# Fitting a minibinder to a Pseudomonas DUF3077 protein

The starting design was an 82-residue helical minibinder that laid its first and third helices against a helical surface of a DUF3077 domain-containing protein from Pseudomonas.

Target sequence, possibly a single domain: MDFYLKPTPEKETSDKPNTIFRIAPDVDSECLLANLSENLASANAMISDLAFDLEGSRRHVALGILQVIEVSELLANRALDIVEVR

Starting binder: DRRMWRRFLRVFAARARRYKEEGKLELGRIIEEFVEAKAGGEESVTITLNSGRKFVIDLAEDKSQKEALAALVDVVEAAKGE

Predicted starting complex, target first:
């Protein structure tokens, strides 16, 4: 896996920006990502409530899960931004 | 994100009500003050325990829910340890 993706293969030049950015062929992707983000927000609230009731190492595990959910939500929102605007 | 905070605050408002119904009035009040301050857009909340101890929780918009929750847990545990 290459961290430096080919930095802009010249990419068939010309047509793409217009078509891709204005008519997203996957409008369903926006719906899917929005629903994913909402589900992650629900999971965030549920695991936060659980962590509040736990103590010691079990609480630490629950807080770790909360961290994973927060990061996942940020990723989902970033993907949603990419799909919606550009 | 507002929807994350809205769901979080709703869950904790319900918990505050349950504490009060169980007779755990201080714990319910602590959570209620936290919820109302964040919902009201305040950047911090000062919670005073029945013992007189004071805690300040940072609610600035750049603070994560995990950070705010950890601070709230600290206040509740201090109240339980009295």
């Amino acid at each position: 896996m290459d961290f430096y993706l080919k930095p802009t293969p010249e990419k068939e030049t010309s047509d793409k920006p217009n078509t891709i950015f204005r008519i997203a062929p996957d409008v369903d992707s926006e719906c899917l990502l929005a629903n994913l983000s909402e589900n992650l927000a629900s999971a965030n609230a549920m695991i936060s409530d659980l962590a509040f009731d736990l103590e010691g190492s079990r609480r630490h595990v629950a807080l770790g899960i909360l961290q994973v959910i927060e990061v996942s939500e940020l990723l989902a929102n970033r993907a949603l931004d990419i799909v919606e605007v550009r | 994100d507002r929807r994350m905070w809205r769901r979080f605050l709703r869950v904790f408002a319900a918990r505050a009500r349950r504490y009060k119904e169980e007779g755990k009035l201080e714990l319910g009040r602590i959570i209620e003050e936290f919820v109302e301050a964040k919902a009201g857009g305040e950047e911090s909340v000062t919670i005073t325990l029945n013992s007189g101890r004071k805690f300040v929780i940072d609610l600035a918009e750049d603070k994560s829910q995990k950070e705010a929750l950890a601070a709230l847990v600290d206040v509740v545990e201090a109240a339980k340890g009295e």

Binder residues Phe12, Arg15, Tyr19, Ile31, Leu72, Val73 and Val76 gathered around the target's Phe52. Salt bridges reached the target's Glu38, Asp49, Asp53 and Arg59. Every structure and outcome here was computed, and none comes from a binding measurement. Each variant carried a substitution in the binder and was compared with the parent, the best design up to that point.

## The tip of helix 1

Arg3His replaced an arginine that hydrogen-bonded to the target's Asn77. Predicted affinity was essentially unchanged. The histidine only grazed target Ser37 and Ala41, suggesting that the original bond contributed little.

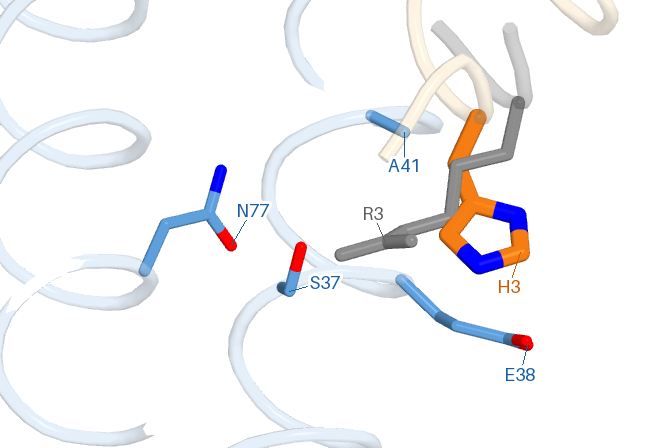
Arg3His near target Ser37, Glu38, Ala41 and Asn77, with the old side chain gray, the new one orange and target residues blue. In every panel, a dashed line is a polar contact in that particular model; some don't hold up in repeat predictions, and the text doesn't count them.

Arg3Asn exchanged the same arginine for a short amide. The calculation again showed no preference, and Arg3 stayed. Asn3 hydrogen-bonded to target Glu38 while the binder's Asp1 picked up Asn77, so these polar contacts appeared interchangeable.

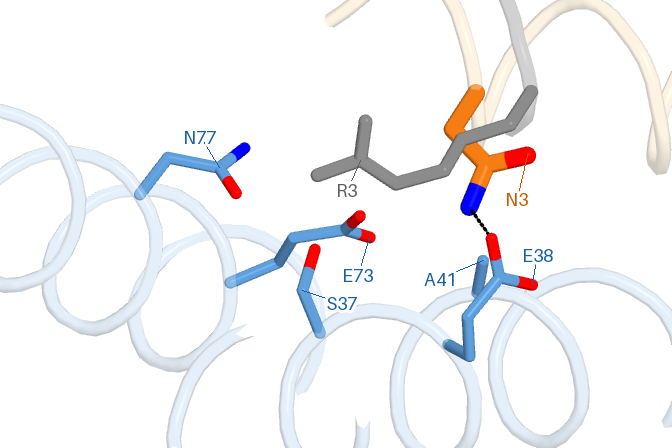
Arg3Asn with target residues including Glu38 and Asn77.

## Around the target's Phe52

Phe12Arg put a positive charge in place of a ring that rested on target Ser48, Asp49 and Phe52. The modelled interface deteriorated sharply, and no reliable binding arrangement emerged. Despite the nearby aspartate, arginine was probably too polar for this spot.

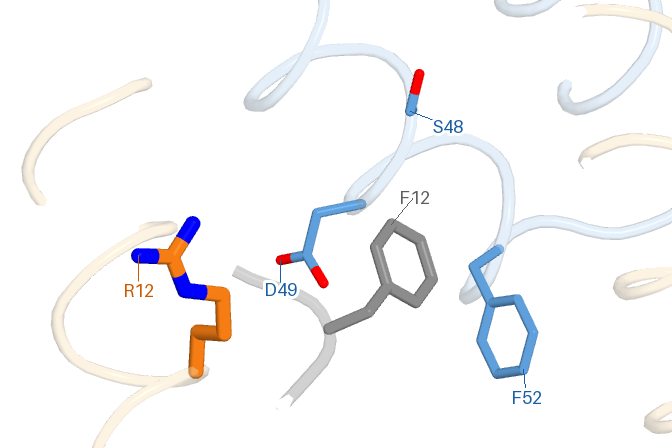
Phe12Arg overlaid on the parent's pose, beside target Ser48, Asp49 and Phe52.

Arg15Leu altered a residue that formed salt bridges with target Asp49 and Asp53, hydrogen-bonded to the Asp49 backbone and lay against Phe52. It was strongly disfavored by the calculation, which could not place the binder with confidence. Leucine might mimic arginine's hydrocarbon stem, but it offers the aspartates nothing.

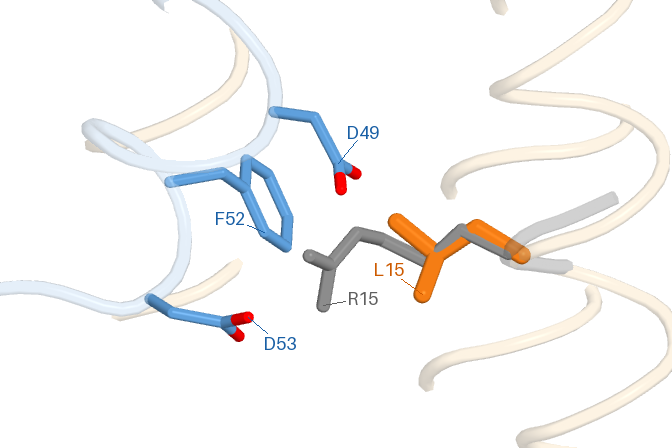
Arg15Leu overlaid on the parent's pose, with target Asp49, Phe52 and Asp53.

Phe12Glu swapped the ring over target Ser48, Asp49 and Phe52 for an acid. Predicted affinity decreased steeply, and the pose was uncertain. With both charges faring badly, the likely common cause was lost nonpolar packing, perhaps compounded here by repulsion from Asp49.

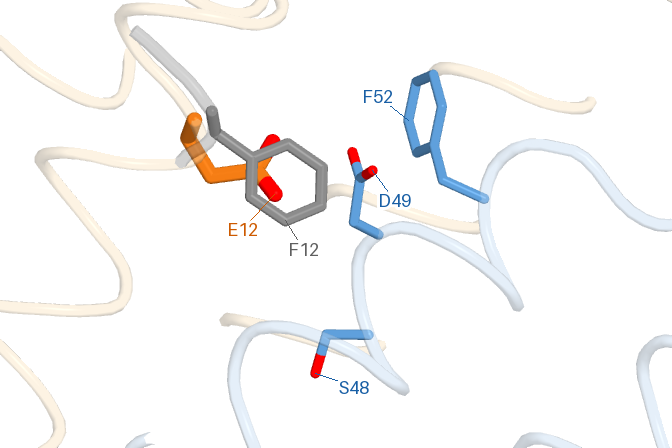
Phe12Glu superimposed on the parent's pose near target Ser48, Asp49 and Phe52.

Ile31Trp enlarged the helix 2 side chain that touched target Phe52. This variant was far inferior by the score and had no dependable pose. The bulky indole may have crowded the cluster or disturbed the binder's own helix packing.

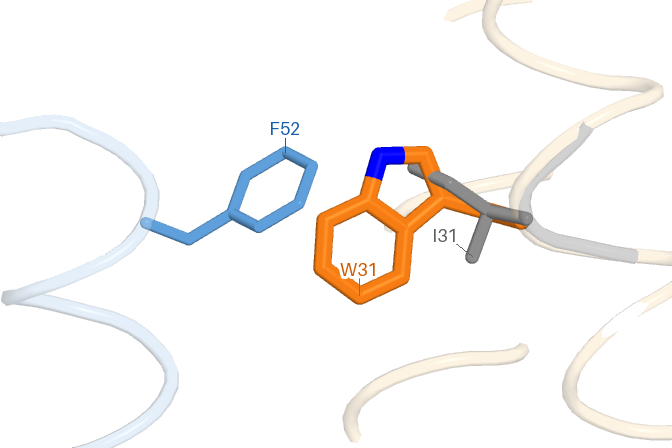
Ile31Trp placed on the parent's pose next to target Phe52.

Val73Thr changed a helix 3 valine that sat against target Phe52 and Arg59. The substitution was expected to reduce affinity, and the binder's placement became uncertain. Threonine has nearly valine's shape, which points to its hydroxyl as a poor match for nonpolar surroundings.

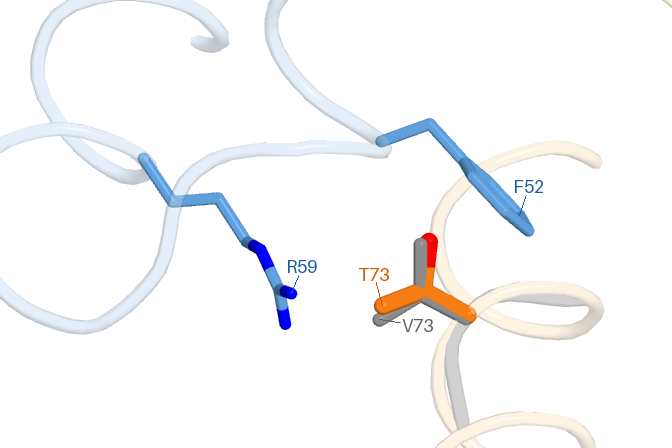
Val73Thr overlaid on the parent's pose, with target Phe52 and Arg59.

## The loop and the charged rim

Lys24Glu reversed the charge of a loop residue with no stable contact to the target. Predicted affinity increased, and this variant became the parent. Glu24 made no steady contact either. Elsewhere, binder Lys66 settled against target Gln67, and binder Asp1 bonded to target Asn77 while approaching the like-charged Glu73. These shifts do not clearly explain the gain.

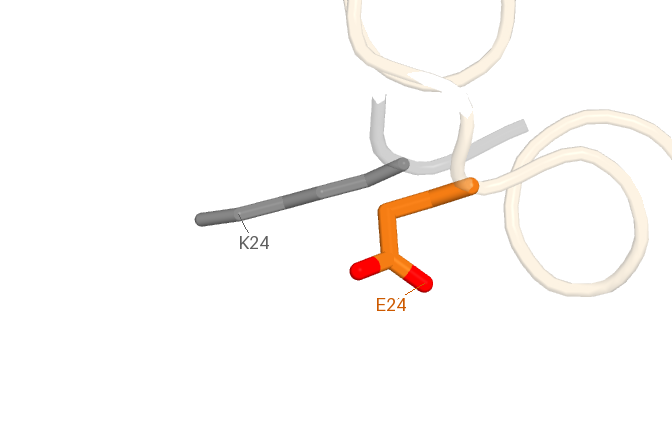
Lys24Glu, with no target residue close enough to be drawn.

Glu77Asp shortened the binder's salt-bridge partner for target Arg59. The calculation disfavored it. Asp77 kept the bridge, but at the far end binder Asp1 lost target Asn77, and binder Arg3 lost the bridge it made to Glu38 in this parent. The shorter reach may have nudged the whole binder.

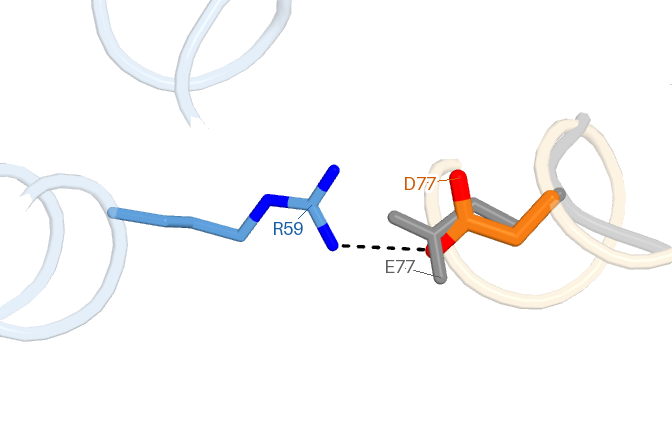
Glu77Asp opposite target Arg59.

Arg3Met removed the charge from the arginine that now lay against target Glu38 and paired with it. The modelled interface deteriorated greatly. Methionine merely brushed target Ala41, and binder Glu77 moved close to the like-charged target Glu55. Since histidine and asparagine had been tolerated, polarity may matter more than charge here, although those variants had a different parent.

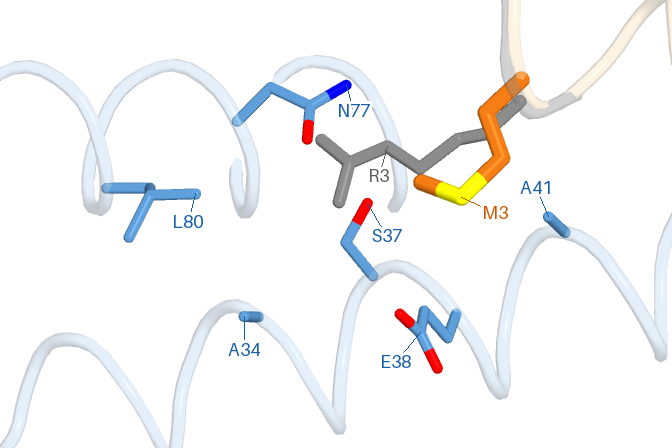
Arg3Met with target residues including Glu38, Ala41 and Asn77.

## Helix 3 and its neighbors

Val73Thr was tried again, now alongside Glu24, replacing the valine that contacted target Phe52 and Arg59. This time predicted affinity fell by a large margin. Once more no trustworthy pose emerged, consistent with a hydroxyl being unwelcome here.

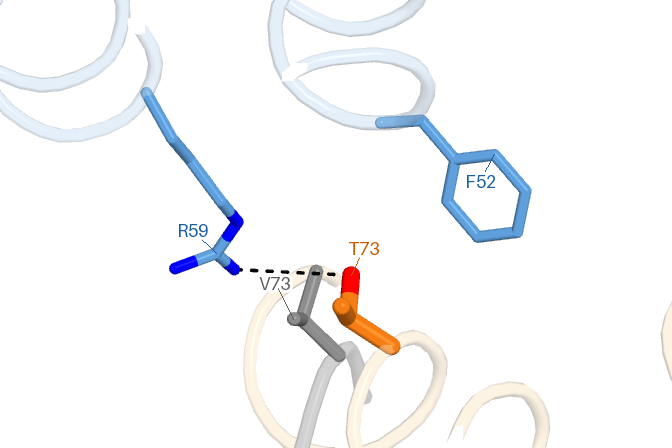
Val73Thr beside target Phe52 and Arg59.

Val73Leu lengthened that same side chain over target Phe52 and Arg59. It was far superior by the score and was carried forward. Leu73 kept both contacts and also reached target Ala51, probably filling space that valine had left open. Helix 1 adjusted too: binder Met4 traded target Ala41 and Glu70 for Leu74, while binder Phe8 and Val11 gained target Leu66 and Ala45, respectively.

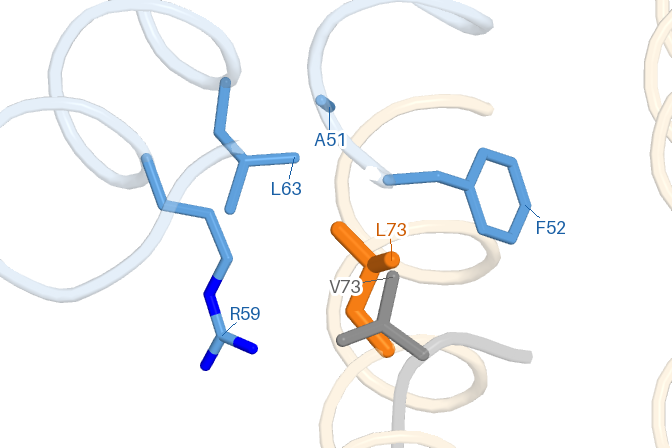
Val73Leu among target Ala51, Phe52, Arg59 and Leu63.

Gln65Leu replaced a glutamine that hydrogen-bonded to target Asn44, leaned on Glu70 and bonded to that glutamate through its own backbone. The substitution was expected to reduce affinity substantially. Leu65 kept the backbone bond and touched target Leu66, but could not bond to Asn44, and binder Met4 slipped off target Leu74. The new nonpolar contact apparently could not make up for the amide.

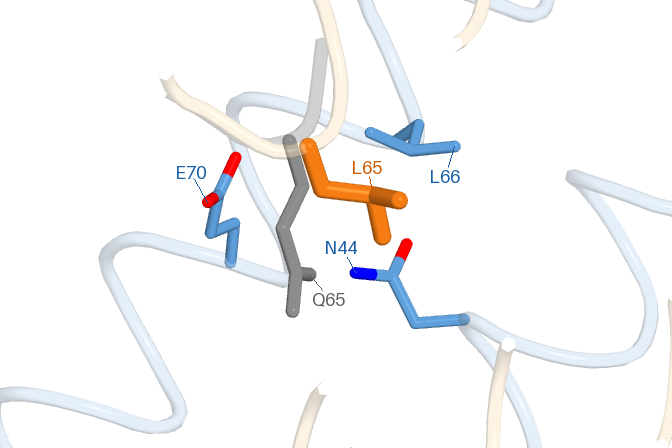
Gln65Leu with target Asn44, Leu66 and Glu70.

Gln65Pro put a rigid ring at this link to target Asn44 and Glu70. The calculation heavily disfavored it. Proline still touched Glu70, but both hydrogen bonds disappeared, as it lacks a side-chain amide and a backbone NH. The Asn44 bond, missing from both variants at this position, was probably important.

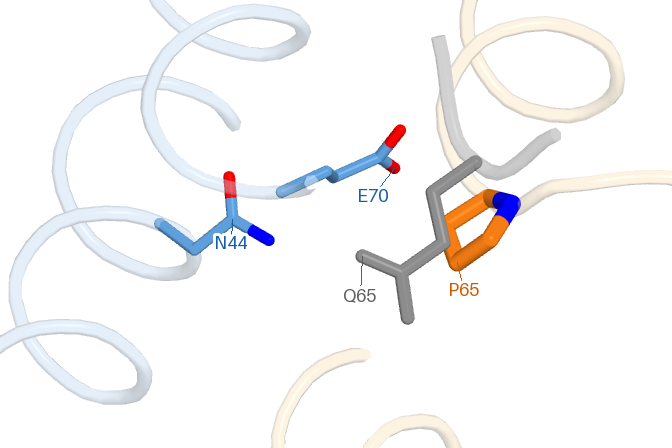
Gln65Pro near target Asn44 and Glu70.

Phe12Leu trimmed the helix 1 ring, whose steady contact in this parent was target Phe52. The modelled interface improved, and Leu12 joined Glu24 and Leu73 in the parent. Leucine retained the Phe52 contact, while binder Phe8 shifted from target Leu66 to Ser48, which binder Val11 left. Unlike the charged replacements, it preserved nonpolar packing, and its smaller size may have eased the fit.

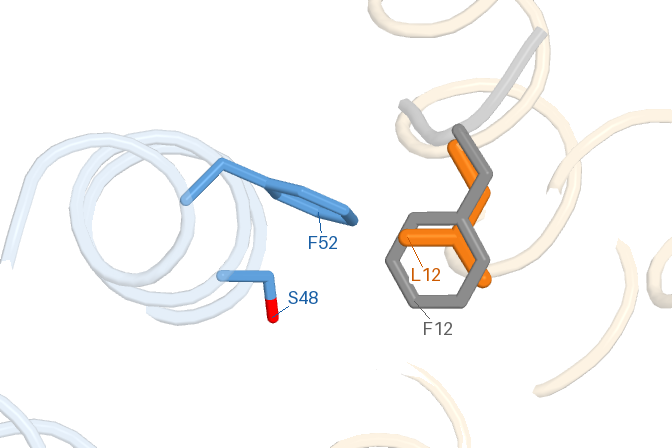
Phe12Leu beside target Ser48 and Phe52.

Lys66Ala cut back a lysine that lay along target Leu63, Leu66 and Gln67, hydrogen-bonding to Gln67 and, through its backbone, to Glu70. Predicted affinity held about level, so lysine remained. Alanine gave up Leu63 and the Gln67 bond but kept the other contacts, suggesting that the long side chain added little.

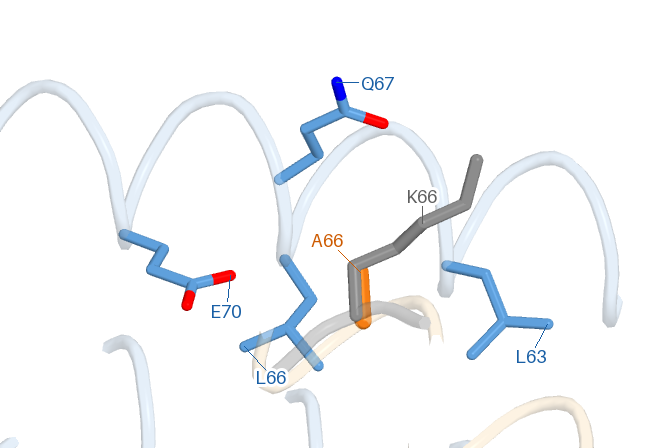
Lys66Ala with target Leu63, Leu66, Gln67 and Glu70.

Leu72Phe introduced an aromatic ring where leucine touched target Phe52. The variant was much inferior by the score and was not kept. Phe72 still met Phe52, but binder Ala70 lost contact with target Leu63. The larger ring may have pushed helix 3 out of position, though the contacts give only a partial explanation.

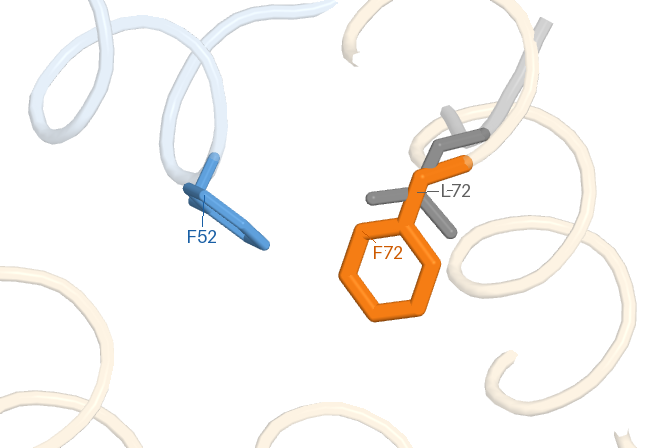
Leu72Phe against target Phe52.

## The interface as a whole

The best design was Phe12Leu+Lys24Glu+Val73Leu. It had a confidently modelled interface and was expected to have much higher affinity than the starting design.

Final binder: DRRMWRRFLRVLAARARRYKEEGELELGRIIEEFVEAKAGGEESVTITLNSGRKFVIDLAEDKSQKEALAALLDVVEAAKGE

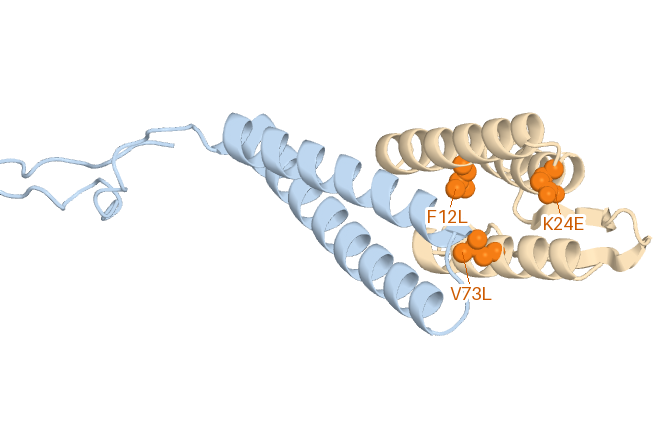
The final complex, with the target pale blue, the binder pale orange and side chains that differ from the start as orange spheres.

The predictions favored a snug, largely aliphatic cluster around the target's Phe52: leucines at binder positions 12, 72 and 73, together with Ile31. They argued against charge at 12, a hydroxyl at 73 and larger aromatic rings at 31 or 72.

Around that cluster, the calculation preferred specific polar partners: binder Arg15 for target Asp49 and Asp53, binder Gln65 for target Asn44 and Glu70, and the full reach of binder Glu77 for target Arg59. Nonpolar replacements at 15 or 65 were costly in the models. Binder position 3 accepted polar alternatives but not methionine, and position 66 tolerated alanine. Glutamate was favored at loop position 24, for reasons the contacts left unclear.